Scientist: The target is the BAH domain of Arabidopsis thaliana ANTI-SILENCING 1: DEYRLYDCVLVGNASEPDSTEPFIGMIIKIWEHANKHIPKKVKLLWFFKPSEIAPYLEGVPNVLANEVFLASGEGLGLANTNQLEAIGGKCSVLCISKDKRNPQPSDEKFNSADFVFCRAFDVGSCKVVDTI
The starting design is a 78-residue minibinder: QDFKEKVERFAKILRDFVKKDPKLFIALFMDDDDEEKYKSPLDFLDYLQEELSEIYKKNPKLGSVIQGRMAYNFVLLQ

Structure prediction before any mutation:
Amino acid sequence: DEYRLYDCVLVGNASEPDSTEPFIGMIIKIWEHANKHIPKKVKLLWFFKPSEIAPYLEGVPNVLANEVFLASGEGLGLANTNQLEAIGGKCSVLCISKDKRNPQPSDEKFNSADFVFCRAFDVGSCKVVDTI
Amino acid sequence: QDFKEKVERFAKILRDFVKKDPKLFIALFMDDDDEEKYKSPLDFLDYLQEELSEIYKKNPKLGSVIQGRMAYNFVLLQ
Repeated sequence: DEYRLYDCVLVGNASEPDSTEPFIGMIIKIWEHANKHIPKKVKLLWFFKPSEIAPYLEGVPNVLANEVFLASGEGLGLANTNQLEAIGGKCSVLCISKDKRNPQPSDEKFNSADFVFCRAFDVGSCKVVDTI
Repeated sequence: QDFKEKVERFAKILRDFVKKDPKLFIALFMDDDDEEKYKSPLDFLDYLQEELSEIYKKNPKLGSVIQGRMAYNFVLLQ
């Protein structure tokens, strides 16, 4: 109902209406246009599911069942503007660091998260980047 | 080549919208970073069409994902 910067959200696939799997994004901008007839806007930084980037996962080890890949780099698939109404709800996406020097989530948090990420997908080079 | 026709139709819908109301298009589809980078919404659409076509050629599924993430804005135009 209320959306805030850095909320992770679900967005329906309007171009494939038979699809039951939503897109996953993170809100990085929220704004209103001065014209009140224009809907509230968001800019979404995208996550990619393994199935969405499967050809680029060859040789990528230990992909988790609920792992997603944060968009990075430069290019069309990085982020884009949507209307707030395109958001179908919030989801939890847990950042897990492969560097053990960083704080690690509890087992409870890890098991309750809808998705996890620890690495990025560079949209310009179409490569998984291991460091977050 | 099904994706070529798909991208051309998508781009045509956007160009027709820009012709009718370019200020509304900017307000709906572009943020301030896009406005700084592109001289006009037509330049933005040229980039979008070229990049989406190239992505589709390399990986049709990825092309469909990226196009789908933009499509909700266009459903509201109907």
How does it sit?

Colleague: All structures and binding outcomes here are computed, and none has been measured. The binder's fifth helix lays Leu62, Val65 and Arg69 against an aromatic patch formed by target Phe23, Trp46, Phe48 and Phe121. Arg69 also makes a salt bridge to target Glu52 and hydrogen bonds to Phe47, Asn80 and Asn82. Helix 4 covers target Leu76, helix 2 meets target His33, Ile38 and Lys41, and binder Asp31, Asp32 and Asp33 pair with target Lys29.

Scientist: Evaluate L28Y, D32Q, I66H and R69W together: better binder, worse, or equivalent?

Colleague: A far worse binder, by prediction. Binder Trp69 rests against target Asn80 and Asn82, giving up arginine's aromatic contacts and salt bridge, while neutral Gln32 loses target Lys29. Binder Tyr28 and His66 add contacts, apparently too little to compensate. The lost charge pairs may matter, but no substitution is isolated.

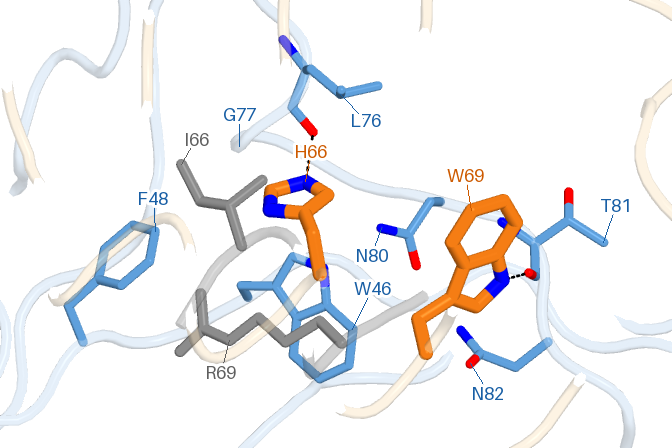
R69W and I66H near target Trp46, Phe48, Leu76 and Asn80, with old side chains gray, new ones orange and target residues blue. Here and below, any dashes link polar atoms that lie close in one sampled model; the text follows the consensus of the predictions, so the two can differ.

Scientist: What's the likely effect of I66V with F74L?

Colleague: A slight predicted gain, and this variant becomes the parent. In helix 5, the smaller Val66 still touches target Leu76 and Gly77, while position 74 has no steady contact either way. Binder Lys61 gains target Glu52 and Tyr72 loses packing against target Glu85, so the contacts offer no clear explanation.

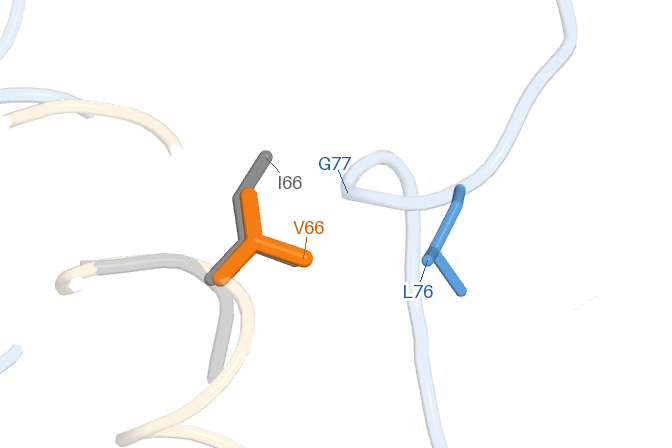
I66V beside target Leu76 and Gly77.

Scientist: Is the A27S and S64D variant an improvement or a regression over that parent?

Colleague: A predicted regression. In helix 2, Ser27 loses alanine's packing against target His33 and Ile38. In helix 5, Asp64 replaces a hydrogen bond to target Glu16 with a negative charge close to that acid. Lost packing and repulsion could both contribute.

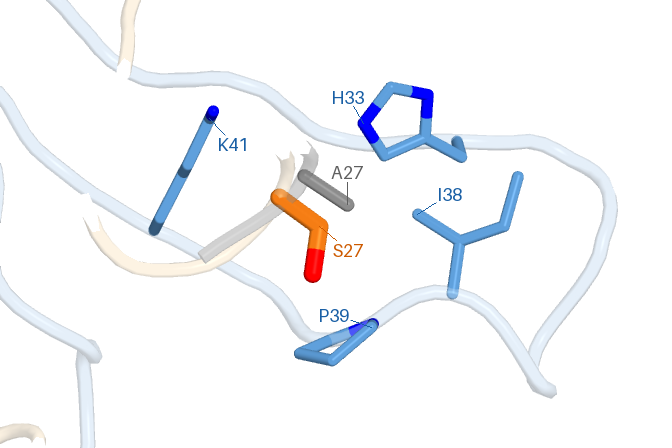
A27S near target His33, Ile38 and Lys41.

Scientist: Would L28A with D33E be a gain or a loss?

Colleague: A computed loss. The backbone at binder position 28 switches its hydrogen bonding from target Lys41 to Thr81 and Gln83. The longer Glu33 in helix 3 pairs with target Lys43 instead of Lys29, which binder Asp31 also releases. This suggests that placement matters as well as charge.

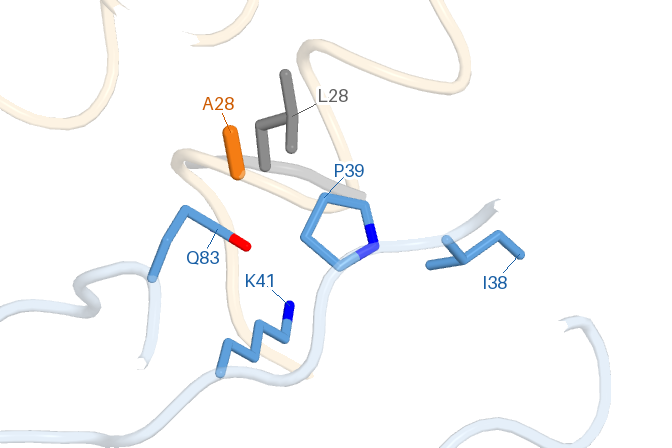
L28A among target Ile38, Lys41 and Gln83.

Scientist: How would you describe the impact of K23D, Y38F, V65T and R69K?

Colleague: Negligible, the predictions suggest, so the parent stays. Binder Lys69 keeps target Phe23, Trp46 and the hydrogen bonds, but loses Phe48 and the Glu52 salt bridge. Binder Thr65 picks up Phe48, perhaps compensating. Binder positions 23 and 38 make no lasting contact.

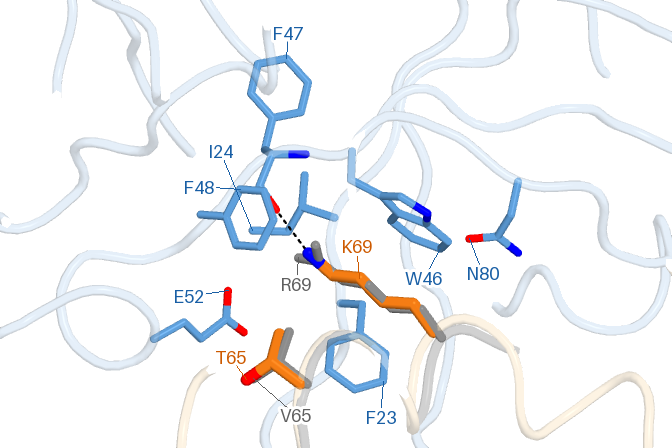
R69K and V65T against target Phe23, Trp46, Phe48 and Glu52.

Scientist: Does F17L make a better binder, a worse one, or an equivalent?

Colleague: A slightly better one, as modelled, and it is carried forward. Neither side chain at this helix 1 position steadily touches the target. Elsewhere, the backbones of binder Leu28 and Phe29 gain hydrogen bonds to target Thr81, and Met70 meets target Asn80, possibly through repacking within the binder.

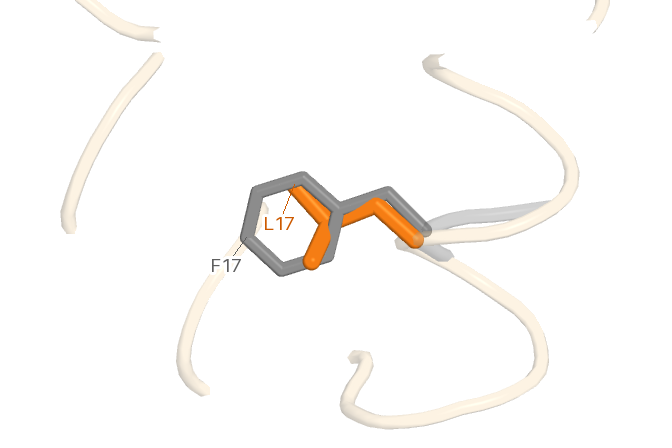
F17L, with no target residue close enough to draw.

Scientist: What effect is likely from D2S, R9N, N59S and P60A?

Colleague: An expected gain, and all four enter the parent. Only position 59, in the loop before helix 5, contacts the target, touching Tyr56 before and after. Binder Ala27 gains a backbone hydrogen bond to target Lys41, Leu28 reaches target Ile38 and Ala71 meets target Ala14, though some contacts go, including Ser64's bond to target Glu16. Replacing a rigid proline may let helix 5 settle differently, but the credit cannot be assigned.

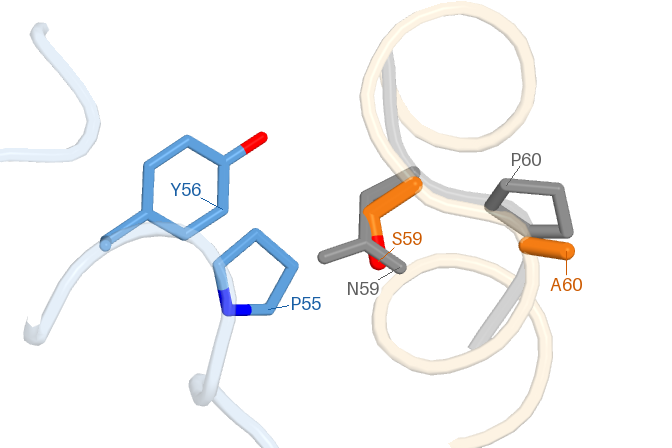
N59S and P60A near target Pro55 and Tyr56.

Scientist: Is I55V with L76A an improvement or a regression?

Colleague: Neither; it is predicted to be on par and isn't kept. The shorter Val55 in helix 4 only grazes target Leu76, and the binder's own Leu76 has little contact to lose. New contacts, including a hydrogen bond from binder Tyr72 to target Glu85, may offset the trimming.

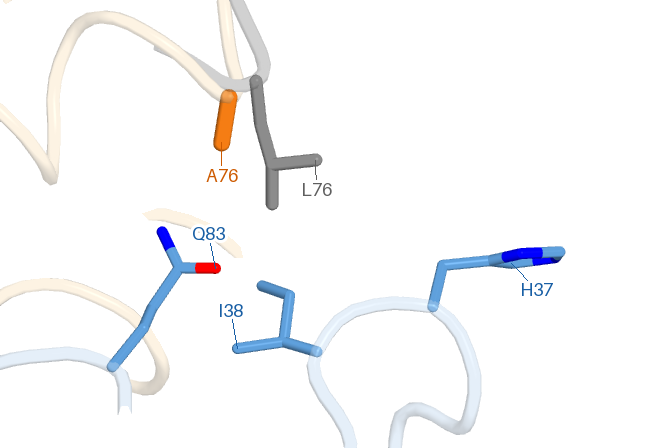
Binder L76A near target His37, Ile38 and Gln83.

Scientist: Would L24N be a gain or a loss?

Colleague: A slight loss in predicted binding. Leu24 in helix 2 brushes target Asn35 and Ile38, and asparagine brushes only Ile38. Binder Leu28 also loses its packing there, so a polar side chain may weaken this small hydrophobic cluster.

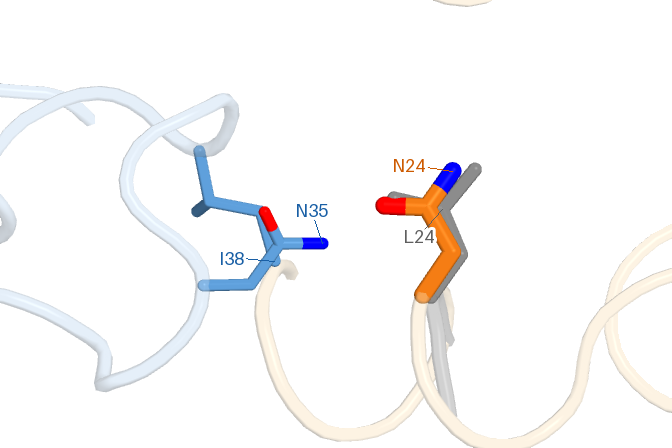
L24N beside target Asn35 and Ile38.

Scientist: What impact do L52F, S59E, V65I and R69K have?

Colleague: Negative, according to the predictions. Binder Lys69 keeps the salt bridge to target Glu52 this time but again loses Phe48. Binder Phe52 and Ile65 retain their partners, and Glu59 adds target Pro55. Hydrogen bonds from binder Ala27 to target Lys41 and from Tyr47 to target Leu76 disappear, so the added bulk may shift the fit.

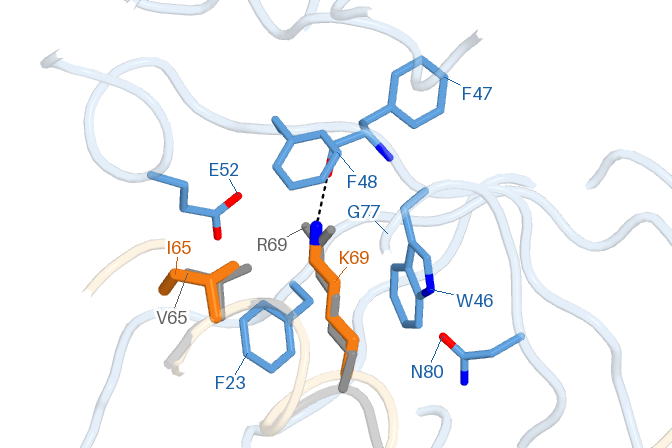
R69K and V65I near target Phe23, Trp46, Phe48 and Glu52.

Scientist: Evaluate A27I with M70H: better, worse, or equivalent?

Colleague: Worse, as computed. Binder Ile27 keeps alanine's contacts, and His70 lies against target Leu76 and Asn80, where methionine only skims Asn80. However, binder Leu28 loses target Ile38, Asp33 loses target Lys29, and Arg69 loses its backbone bond to target Asn82. Accommodating the new side chains may cost contacts elsewhere.

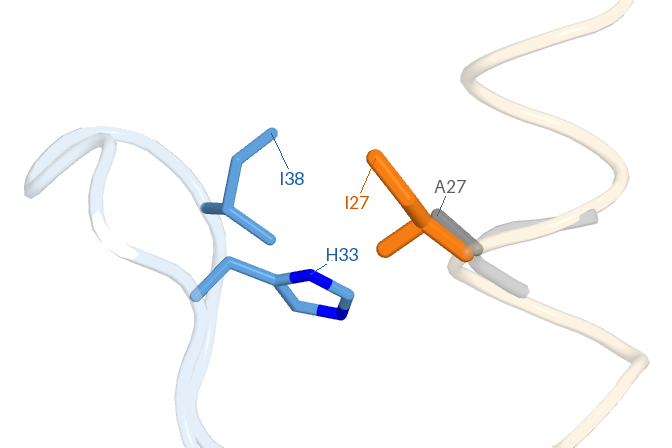
A27I against target His33 and Ile38.

Scientist: What's the likely effect of V66Q?

Colleague: No real change is predicted, so valine stays. Binder Gln66 leaves target Leu76 and Gly77 for Phe48, while binder Met70 takes up contact with that leucine. The position seems to tolerate a longer, polar side chain.

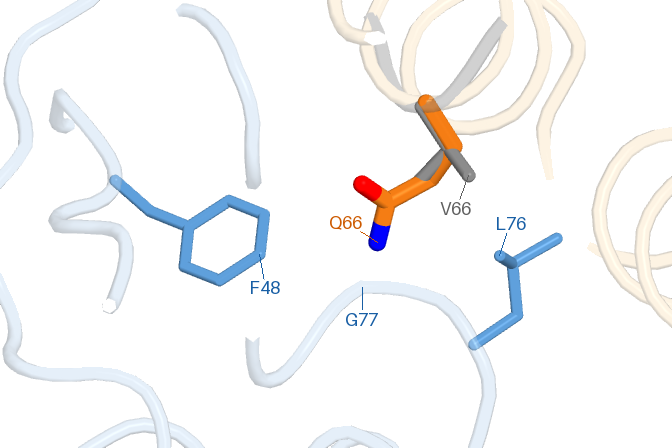
V66Q among target Phe48, Leu76 and Gly77.

Scientist: Is the A27H, D31Y, G68Y and N73A variant an improvement or a regression?

Colleague: A large predicted regression. It has no reliable placement on the target, so its contacts can't be read. In the parent, Asp31 pairs with target Lys29 and Lys43, and Asn73 bonds to the backbone of target Thr81. Removing those groups while putting rings at two small positions could plausibly disrupt docking.

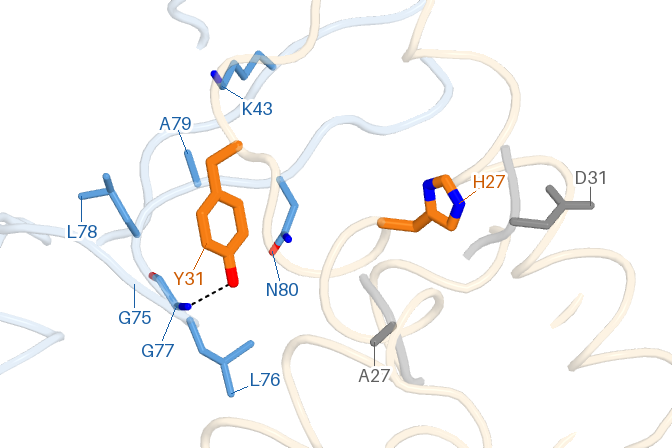
D31Y and A27H, with the old binder laid onto the new pose, near target Lys43, Leu76 and Asn80.

Scientist: Would M30F, D34E, V65T and G68A bring a gain or a loss?

Colleague: A modelled loss. Binder Glu34 gains a salt bridge to target Lys43 and Ala68 meets target Phe23, while Phe30 and Thr65 keep the old contacts. Yet binder Ala27 loses its bond to target Lys41, Leu28 leaves target Ile38 and Asp32 releases target Lys29, which may outweigh those additions.

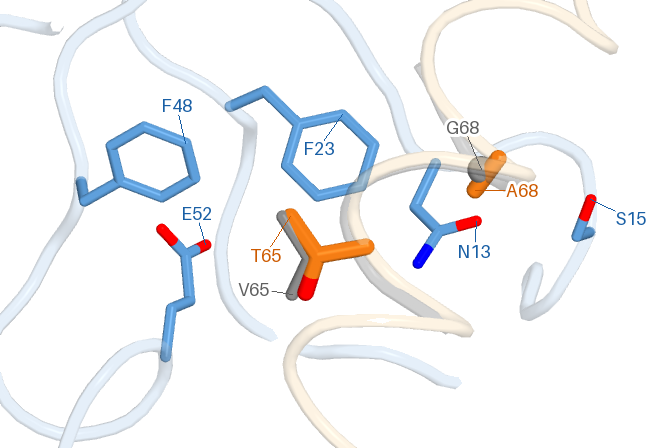
V65T and G68A near target Ser15, Phe23 and Glu52.

Scientist: How would you describe the impact of A27S, V66I, R69K and N73G?

Colleague: Negative, by prediction. Binder Ser27 again loses target His33 and Ile38. Lys69 gives up target Phe48 and Glu52, although binder Ile66 reaches Phe48. Binder Gly73 has no side chain for target Thr81 and bonds to Gln83 through its backbone. Since lysine at 69 is tolerated in an earlier variant, it can't simply take the blame.

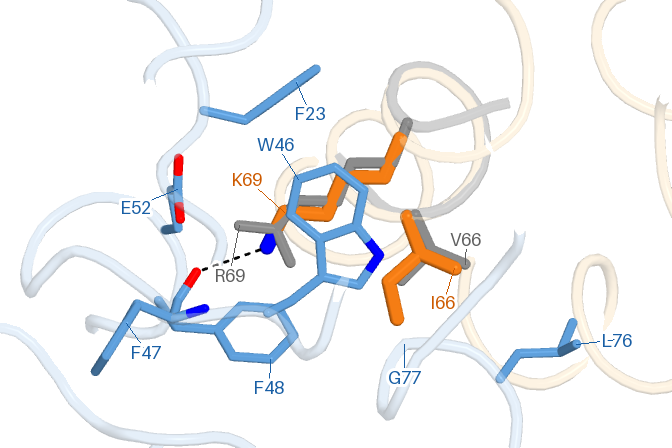
R69K and V66I near target Trp46, Phe48, Glu52 and Leu76.

Scientist: Which design comes out best overall?

Colleague: The one carrying D2S, R9N, F17L, N59S, P60A, I66V and F74L, predicted to bind far better than the start: QSFKEKVENFAKILRDLVKKDPKLFIALFMDDDDEEKYKSPLDFLDYLQEELSEIYKKSAKLGSVVQGRMAYNLVLLQ

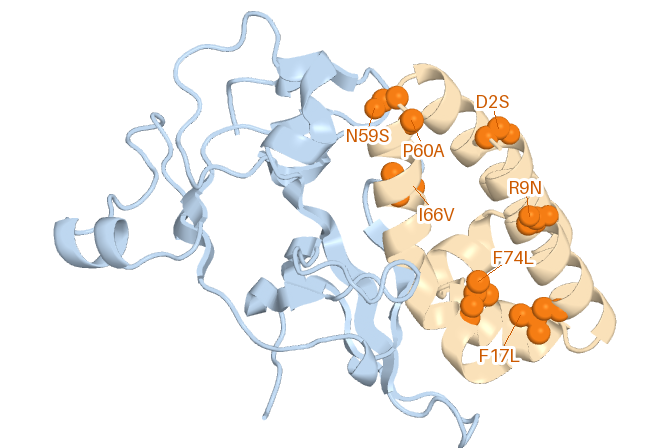
The final complex, with the target pale blue, the binder pale orange and side chains that differ from the start as orange spheres.

Scientist: What does this target want from a binder?

Colleague: The predictions favor a helix presenting hydrophobic Leu62 and Val65 to the aromatic patch, with Arg69 combining packing, hydrogen bonds and charge pairing, and Asn73 reaching the backbone of target Thr81. They favor aspartates at binder positions 31 to 33 facing the target's lysines, small Ala27 and nonpolar Leu28 against target Ile38, and Leu52, Ile55 and Val66 around target Leu76, with some latitude at 55 and 66.

The retained substitutions are modest or lie away from the contact surface. Though the evidence comes mostly from combined substitutions, the predictions favor avoiding polar or bulky residues at binder position 27, an acid beside target Glu16, and changes that pull the aspartates away from target Lys29.